User: The target is a bacterial acyltransferase: MDVKGIITYKAFYYYCNFSAYFYSVYTYIYCYFKGISIGNSNKFFGLPTIVRHPDSIISIASKCRFRSDNDSNLIGVSRKCILSTHKKYSKIIIGDNCGFSGTSIGCLIEIVIENNVIFGANTLVTDFDWHNLNPNMRSYPVETGKAVYIEENVFVGYGSIILKGVKIGKNSVIGANSVVTSDIPPNCIAAGNPCKVLSFFK
The starting nanobody, numbered sequentially along its chain, is: EVQLVESGGGLVQAGGSLRLSCAASGSTLSIFNTRWYRQAPGKQRELVASIYKRGITSYVDSVKGRFTISRDNAENTLYLQMNSLKPEDTAVYYCWDLKRATLGGDYWGQGTQVTVSS

Predicted complex (target, then binder):
Amino acid sequence: MDVKGIITYKAFYYYCNFSAYFYSVYTYIYCYFKGISIGNSNKFFGLPTIVRHPDSIISIASKCRFRSDNDSNLIGVSRKCILSTHKKYSKIIIGDNCGFSGTSIGCLIEIVIENNVIFGANTLVTDFDWHNLNPNMRSYPVETGKAVYIEENVFVGYGSIILKGVKIGKNSVIGANSVVTSDIPPNCIAAGNPCKVLSFFK
Amino acid sequence: EVQLVESGGGLVQAGGSLRLSCAASGSTLSIFNTRWYRQAPGKQRELVASIYKRGITSYVDSVKGRFTISRDNAENTLYLQMNSLKPEDTAVYYCWDLKRATLGGDYWGQGTQVTVSS
Repeated sequence: MDVKGIITYKAFYYYCNFSAYFYSVYTYIYCYFKGISIGNSNKFFGLPTIVRHPDSIISIASKCRFRSDNDSNLIGVSRKCILSTHKKYSKIIIGDNCGFSGTSIGCLIEIVIENNVIFGANTLVTDFDWHNLNPNMRSYPVETGKAVYIEENVFVGYGSIILKGVKIGKNSVIGANSVVTSDIPPNCIAAGNPCKVLSFFK
Repeated sequence: EVQLVESGGGLVQAGGSLRLSCAASGSTLSIFNTRWYRQAPGKQRELVASIYKRGITSYVDSVKGRFTISRDNAENTLYLQMNSLKPEDTAVYYCWDLKRATLGGDYWGQGTQVTVSS
């Protein structure tokens, strides 16, 4: 029986859960004052950044976990979770039982994440280009985008990027460090840059 | 066998009301995103209203305050209550849900005609 391992391992988890209680209370109060719709039993390991544009919607359902502190996921988290809406009528809709680790969600149009979706550490989901692609218009705001839909039970691997207009079908897995630029069918494993289907589940 | 069937349209005088229904068959309506669209003759289909998880709703400015989208999960039915109708609301109305849309194509039904006379 490894007494040192048992004690220090348990102490680490006690610390994480204890601190998460206080971060979660703070984040709930923060969401209330910023007009963010949030369901029950969400847990925050560290403080996310959440910026809601006027007349936009950020909605988090229940039982989600947001890991923003560097040590909140042992695979390594290099930045806070960030949820941001950038235009009147933008919508971020997050279902139940989702997990985020240093995940950035930047929304101009609409991003819907269904139930039981897990994002690996340091992932990005965005439905627009953050700067104008025309060099002469680079400083002007981008006013267009294309909605992103991520269906239930999807797993997005560490460091992967989900770009505008993408629909990811249910149960699919996106391999680590992938760049998803086109739709991914359900029940498959896809990876790469650009992300391509590698195989289908049975 | 995943189909959406719109009903409840008709001819009504300006200022009148109609209630549209959308019944889903094969599988349930998406709880994340269901919508009403409309298409007037010679025009592109336009979004009218959306309802999201937790009952959050969104409307195009031209119908805000007059139309109400709702969903009955027990009856698997989406509704659009249209009040204070105007001639410019004349169109074929279609329902849409995320579940059907992600099956790799457009799953538009026949729609239901709404005609508002002056």

Expert: All structures and binding effects here are computed, not measured.

User: The first step changes the binder's F to Y at position 32, K to Y at 53 and T to Y at 102. What happens?

Expert: Originally, F32 rests against target G95, V112, E114 and N115, K53 salt-bridges to target D96, and T102 hydrogen-bonds to target E151. Predicted binding is much stronger, making this the current lead. Y32 hydrogen-bonds to target N115 and E152, Y53 to D96 and N115, and Y102 to E114. Rings bearing hydroxyls probably suit this polar surface, though the replacements share the credit.

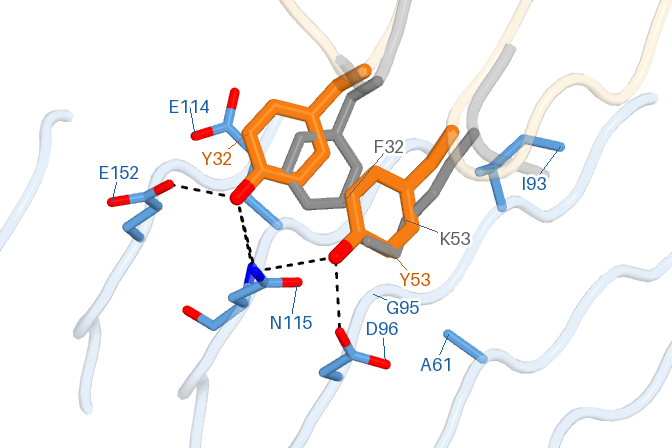
F to Y at 32 and K to Y at 53 near target D96, N115 and E152, with old side chains gray, new ones orange and target residues blue. Each close-up shows one of several predicted models, with close polar atoms joined by dashes; the text counts only contacts that most of the models share.

User: What about T to S at position 34 and L to E at 103?

Expert: Neither old residue holds a steady target contact. The variant scores far above the current lead and replaces it. The new residues make no lasting contact either, so the effect is presumably indirect. Binder Y52 gains target V112, K99's backbone bonds to K167, and R100 pairs with E114. Binder Y102 now lies against target D183, I184 and P185.

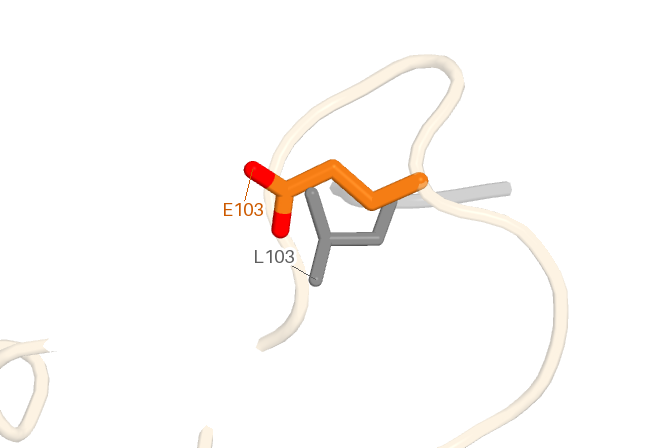
L to E at 103, with no target residue close enough to draw.

User: And S to T at position 34, Y to K at 53 and Y to T at 102?

Expert: S34 has no stable partner, Y53 bonds to target D96 and N115, and Y102 to D183's backbone. The modelled interface deteriorates sharply. No reliable pose emerges, suggesting that at least one of these residues supports the arrangement.

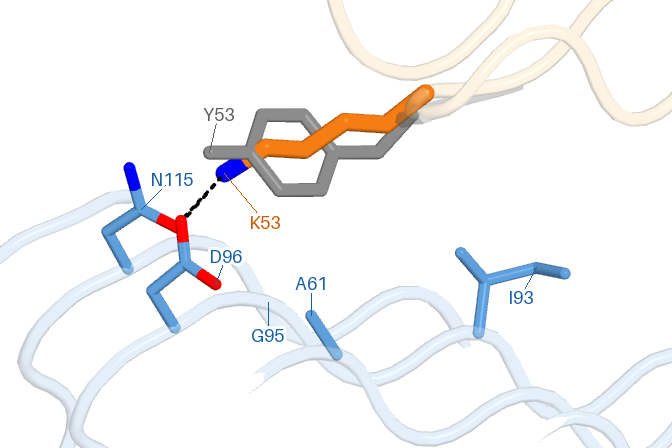
Y to K at 53 near target D96 and N115.

User: How about Y to F at position 32 with Y to T at 102?

Expert: Y32 bonds to target N115 and E152, while Y102 covers D183 to P185. The pair is predicted to be deleterious. F32 still packs but lacks the bonding hydroxyl, and T102 moves to target Y149 and E151. Either loss could matter.

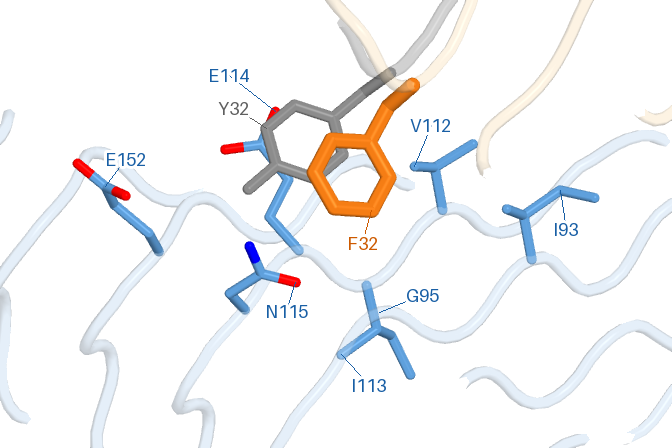
Y to F at 32 near target N115 and E152.

User: What follows from N to D at position 33 and I to G at 56?

Expert: N33 hydrogen-bonds to target E110, and I56 leans on I57 and S59. This is far inferior by the score, with no dependable placement. Aspartate may repel E110, and glycine offers no side chain for packing.

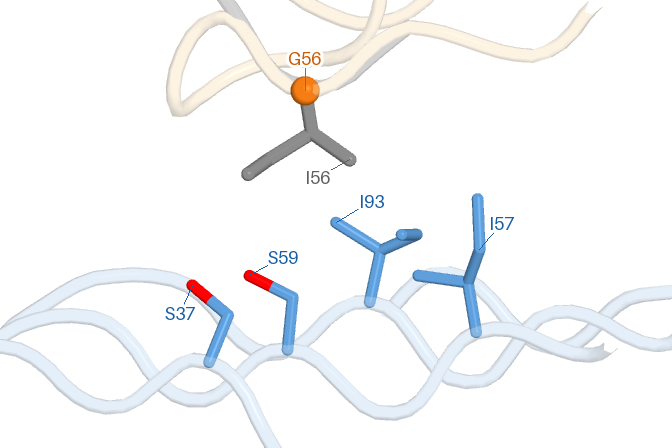
I to G at 56, overlaid on the current lead's pose, near target I57 and S59.

User: And Y to G at position 52 with R to K at 54?

Expert: Y52 spans target K91, I93, E110 and V112, also bonding to E110; R54 touches A61. Predicted binding is much weaker, and the pose is uncertain. Losing the broad ring is a plausible cause, although it is not isolated.

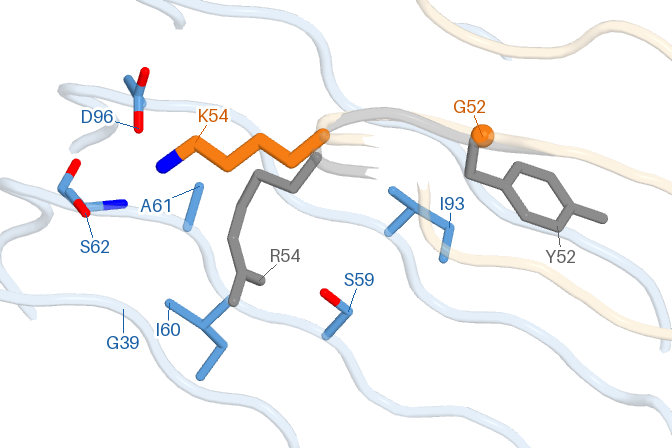
Y to G at 52 and R to K at 54, overlaid on the current lead's pose, near target A61 and I93.

User: What of A to Y at position 101 and Y to R at 102?

Expert: A101 touches target K167 and bonds to E151 through its backbone; Y102 covers D183 to P185. The variant scores below the current lead. Y101 keeps that bond and reaches target P186, but R102 only grazes K167, and R100's salt bridge to E151 disappears. The added ring apparently fails to compensate.

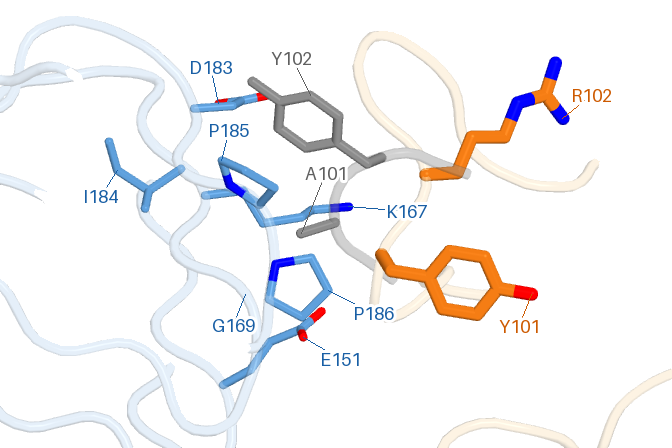
A to Y at 101 and Y to R at 102 near target K167 and D183 to P186.

User: How do R to K at position 35 and L to F at 98 fare?

Expert: R35 pairs with target E110 and bonds to Y149, which L98 also touches. The step is predicted to be neutral, so the current lead stays. K35 keeps only the salt bridge, F98 adds target E151 and K167, and R100 loses its E151 pairing. Gains and losses may cancel.

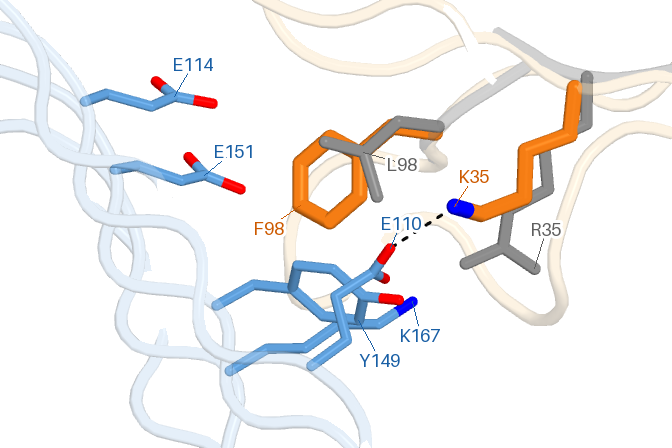
R to K at 35 and L to F at 98 near target E110 and Y149.

User: And S to D at position 58, L to I at 98 and A to N at 101?

Expert: S58 brushes target I57 and K91, L98 meets Y149, and A101 contacts E151 and K167. Predicted binding is weaker. D58 forms a salt bridge with K91 and I98 retains Y149, but N101 finds no steady partner. Binder K99 and R100 also lose contacts, suggesting an unsettled CDR3 loop.

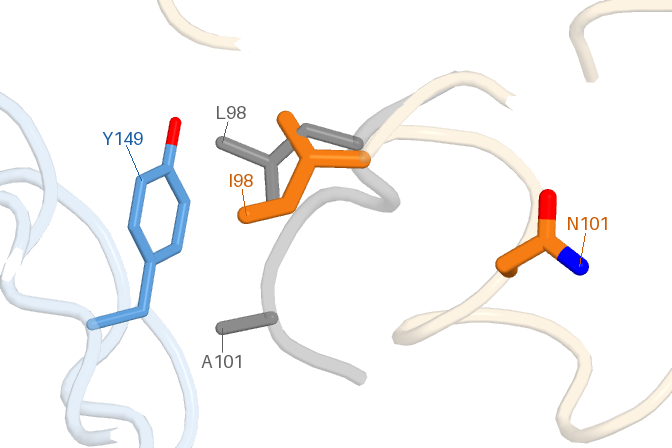
L to I at 98 and A to N at 101 near target Y149, with the old binder overlaid on the new pose.

User: What about L to V at position 98 with A to Y at 101?

Expert: L98 sits on target Y149, and A101 beside E151 and K167. The result is inferior by the score. V98 keeps Y149 and Y101 spreads over target I184 to P186, while binder Y102 loses its D183 bond. The neighbouring rings may compete for space.

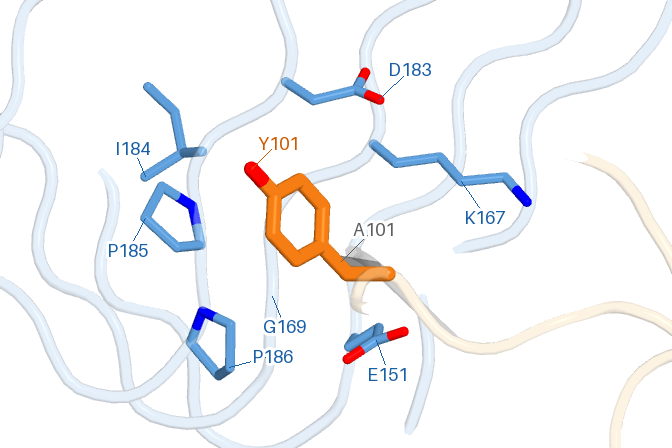
A to Y at 101 near target D183 to P186.

User: And Y to F at position 32, Y to R at 53 and S to D at 58?

Expert: The tyrosines bond to target D96, N115 and E152; S58 skims I57 and K91. The modelled interface deteriorates greatly. R53 pairs with D96 and D58 with K91, but these salt bridges seem a poor exchange for the hydroxyl bonds.

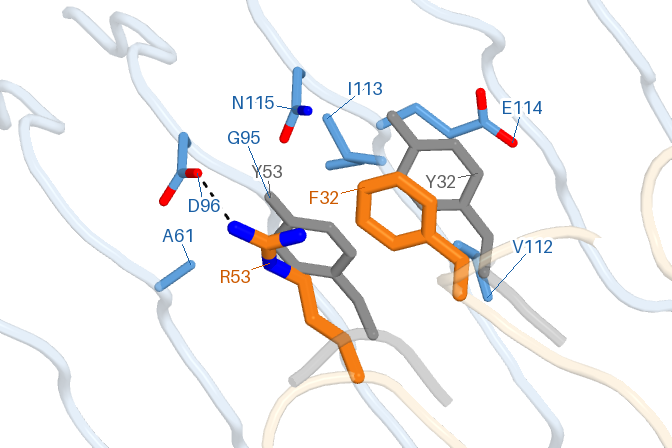
Y to F at 32 and Y to R at 53 near target D96 and N115.

User: Suppose Y to F at position 32 accompanies Y to K at 53 and A to V at 101?

Expert: Both tyrosines grip target N115, and A101 contacts E151 and K167. This scores far below the current lead. V101 keeps those partners, but F32 slides toward target Y149 and K53 hardly reaches E114. The release of N115 probably contributes.

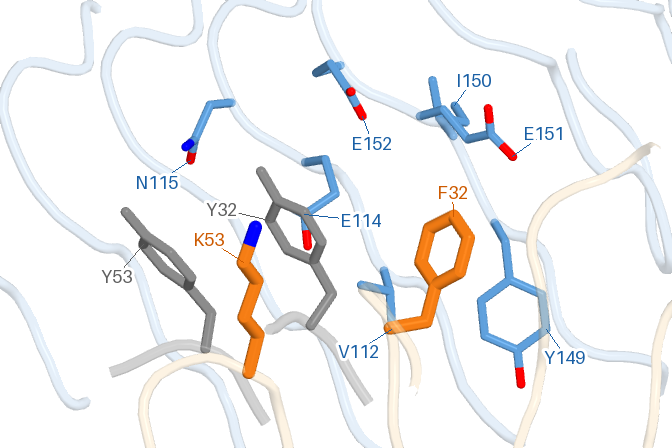
Y to F at 32 and Y to K at 53 near target E114, N115 and Y149.

User: What about Y to H at position 32 and R to N at 35?

Expert: Y32 bonds to target N115 and E152, and R35 to E110 and Y149. The replacements are predicted to be strongly deleterious, leaving no trustworthy pose. Both shorter side chains may miss their partners, and asparagine cannot form a salt bridge.

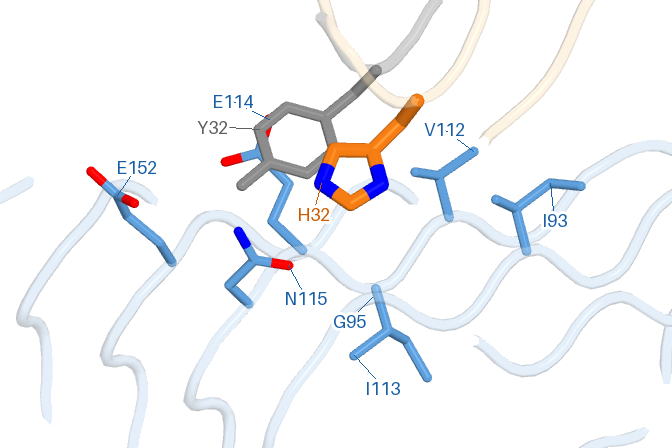
Y to H at 32 near target N115 and E152.

User: And I to V at position 31, Y to F at 32 and Y to T at 102?

Expert: I31 has no persistent contact; the tyrosines bond to target N115, E152 and D183. Predicted binding is far weaker. F32 loses its hydrogen bonds, T102 shifts to target E151, and Y53 releases N115. The drop exceeds that of the fourth step, which differs only at 31, yet V31 has no contacts to explain it.

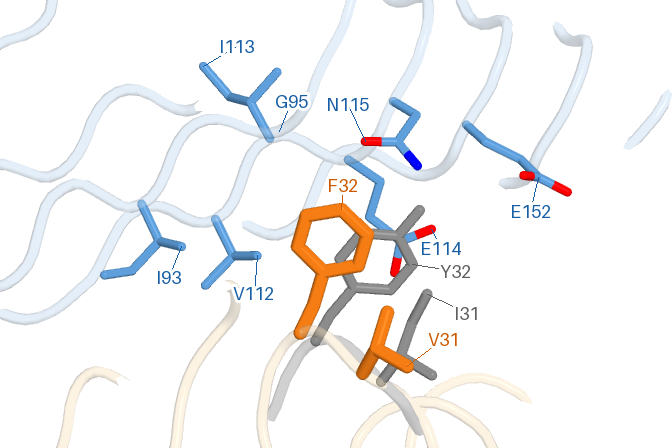
I to V at 31 and Y to F at 32 near target N115 and E152.

User: How about Y to A at position 52, Y to I at 53 and S to V at 58?

Expert: These tyrosines cover target residues including I93, D96, E110 and N115, while S58 lightly touches I57 and K91. The variant is greatly inferior by the score and cannot be placed reliably. Removing two rings and their hydroxyls likely costs both packing and hydrogen bonds.

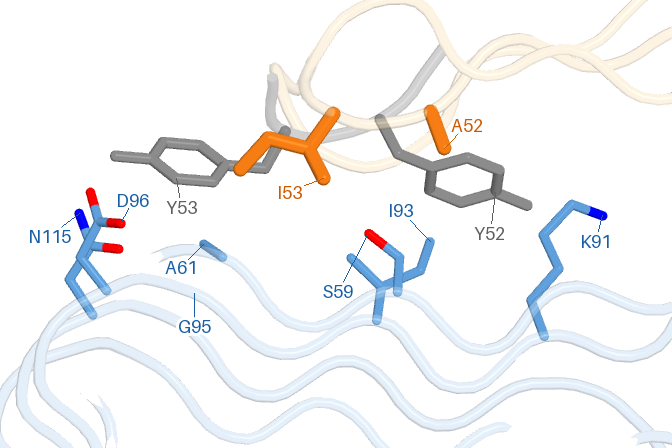
Y to A at 52 and Y to I at 53 near target I93, D96 and N115.

User: And R to E at position 54 with Y to E at 59?

Expert: R54 rests on target A61, and Y59 grazes Y89. The modelled interface deteriorates severely, without a settled pose. Such sparse contacts explain little, though repulsion from target D96 is possible.

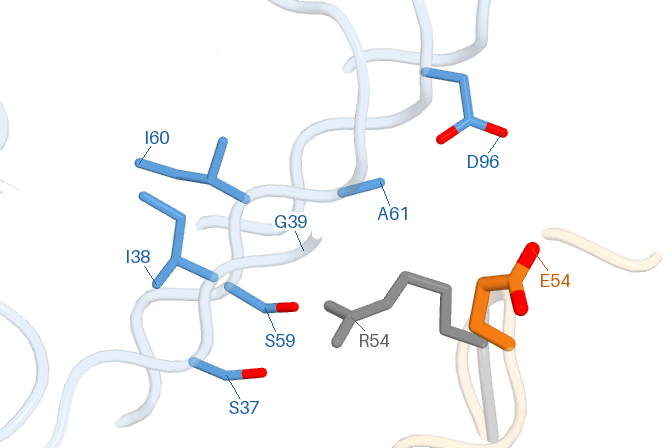
R to E at 54, overlaid on the current lead's pose, near target A61 and D96.

User: What of R to G at position 35 and S to T at 58?

Expert: R35 engages target E110 and Y149; S58 brushes I57 and K91. This scores far lower, and no convincing pose appears. Losing the positive charge at 35 may be responsible, since lysine is tolerated there.

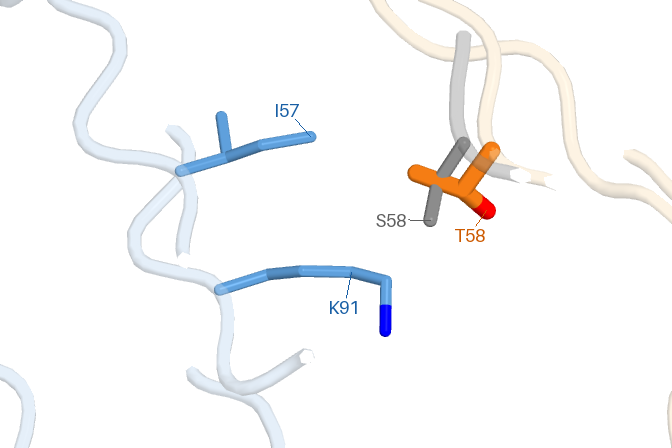
S to T at 58 near target I57 and K91.

User: And I to N at position 56 with L to Y at 98?

Expert: I56 lies against target I57 and S59, and L98 against Y149. Predicted binding is much weaker, with an unresolved pose. Asparagine may suit the I57 surface poorly, though the tyrosine could also contribute.

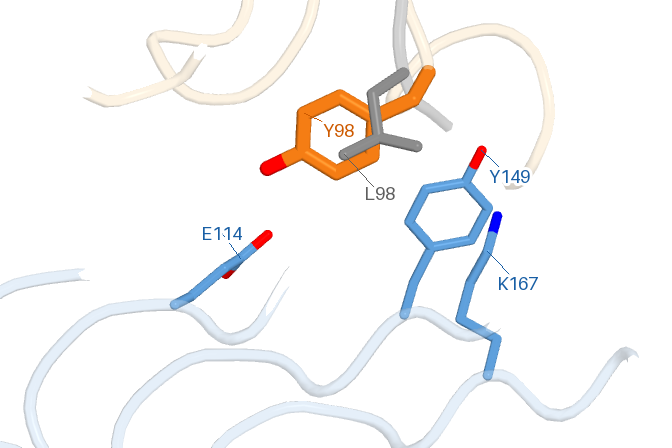
L to Y at 98, overlaid on the current lead's pose, near target Y149.

User: Which design is best overall?

Expert: The second step's design scores far above the start and carries Y32, S34, Y53, Y102 and E103: EVQLVESGGGLVQAGGSLRLSCAASGSTLSIYNSRWYRQAPGKQRELVASIYYRGITSYVDSVKGRFTISRDNAENTLYLQMNSLKPEDTAVYYCWDLKRAYEGGDYWGQGTQVTVSS

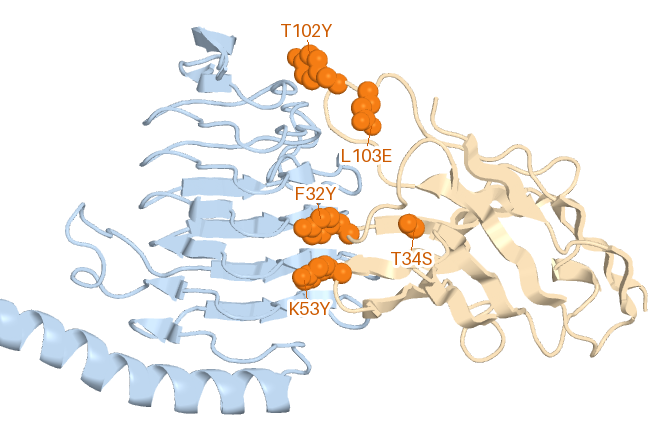
The final complex, with the target pale blue, the binder pale orange and changed side chains as orange spheres.

User: What does this target want from a binder?

Expert: The predictions favor tyrosines at binder positions 32 and 53 to bond with target D96, N115 and E152, at 52 to cover I93 and V112, and at 102 to meet D183 to P185. Target E110 appears to suit a neutral hydrogen-bond donor at 33 and a positive charge at 35. Hydrophobic residues fit at 56 and 98, as do arginine at 100, facing target E114 and E151, and a small residue at 101. S34 and E103 are favored together despite lacking steady contacts.

The predictions discourage trading the tyrosines for charged or hydroxyl-free residues, enlarging 101, or placing acids at 33 or 54. Because replacements always come in groups, these individual preferences remain inferences.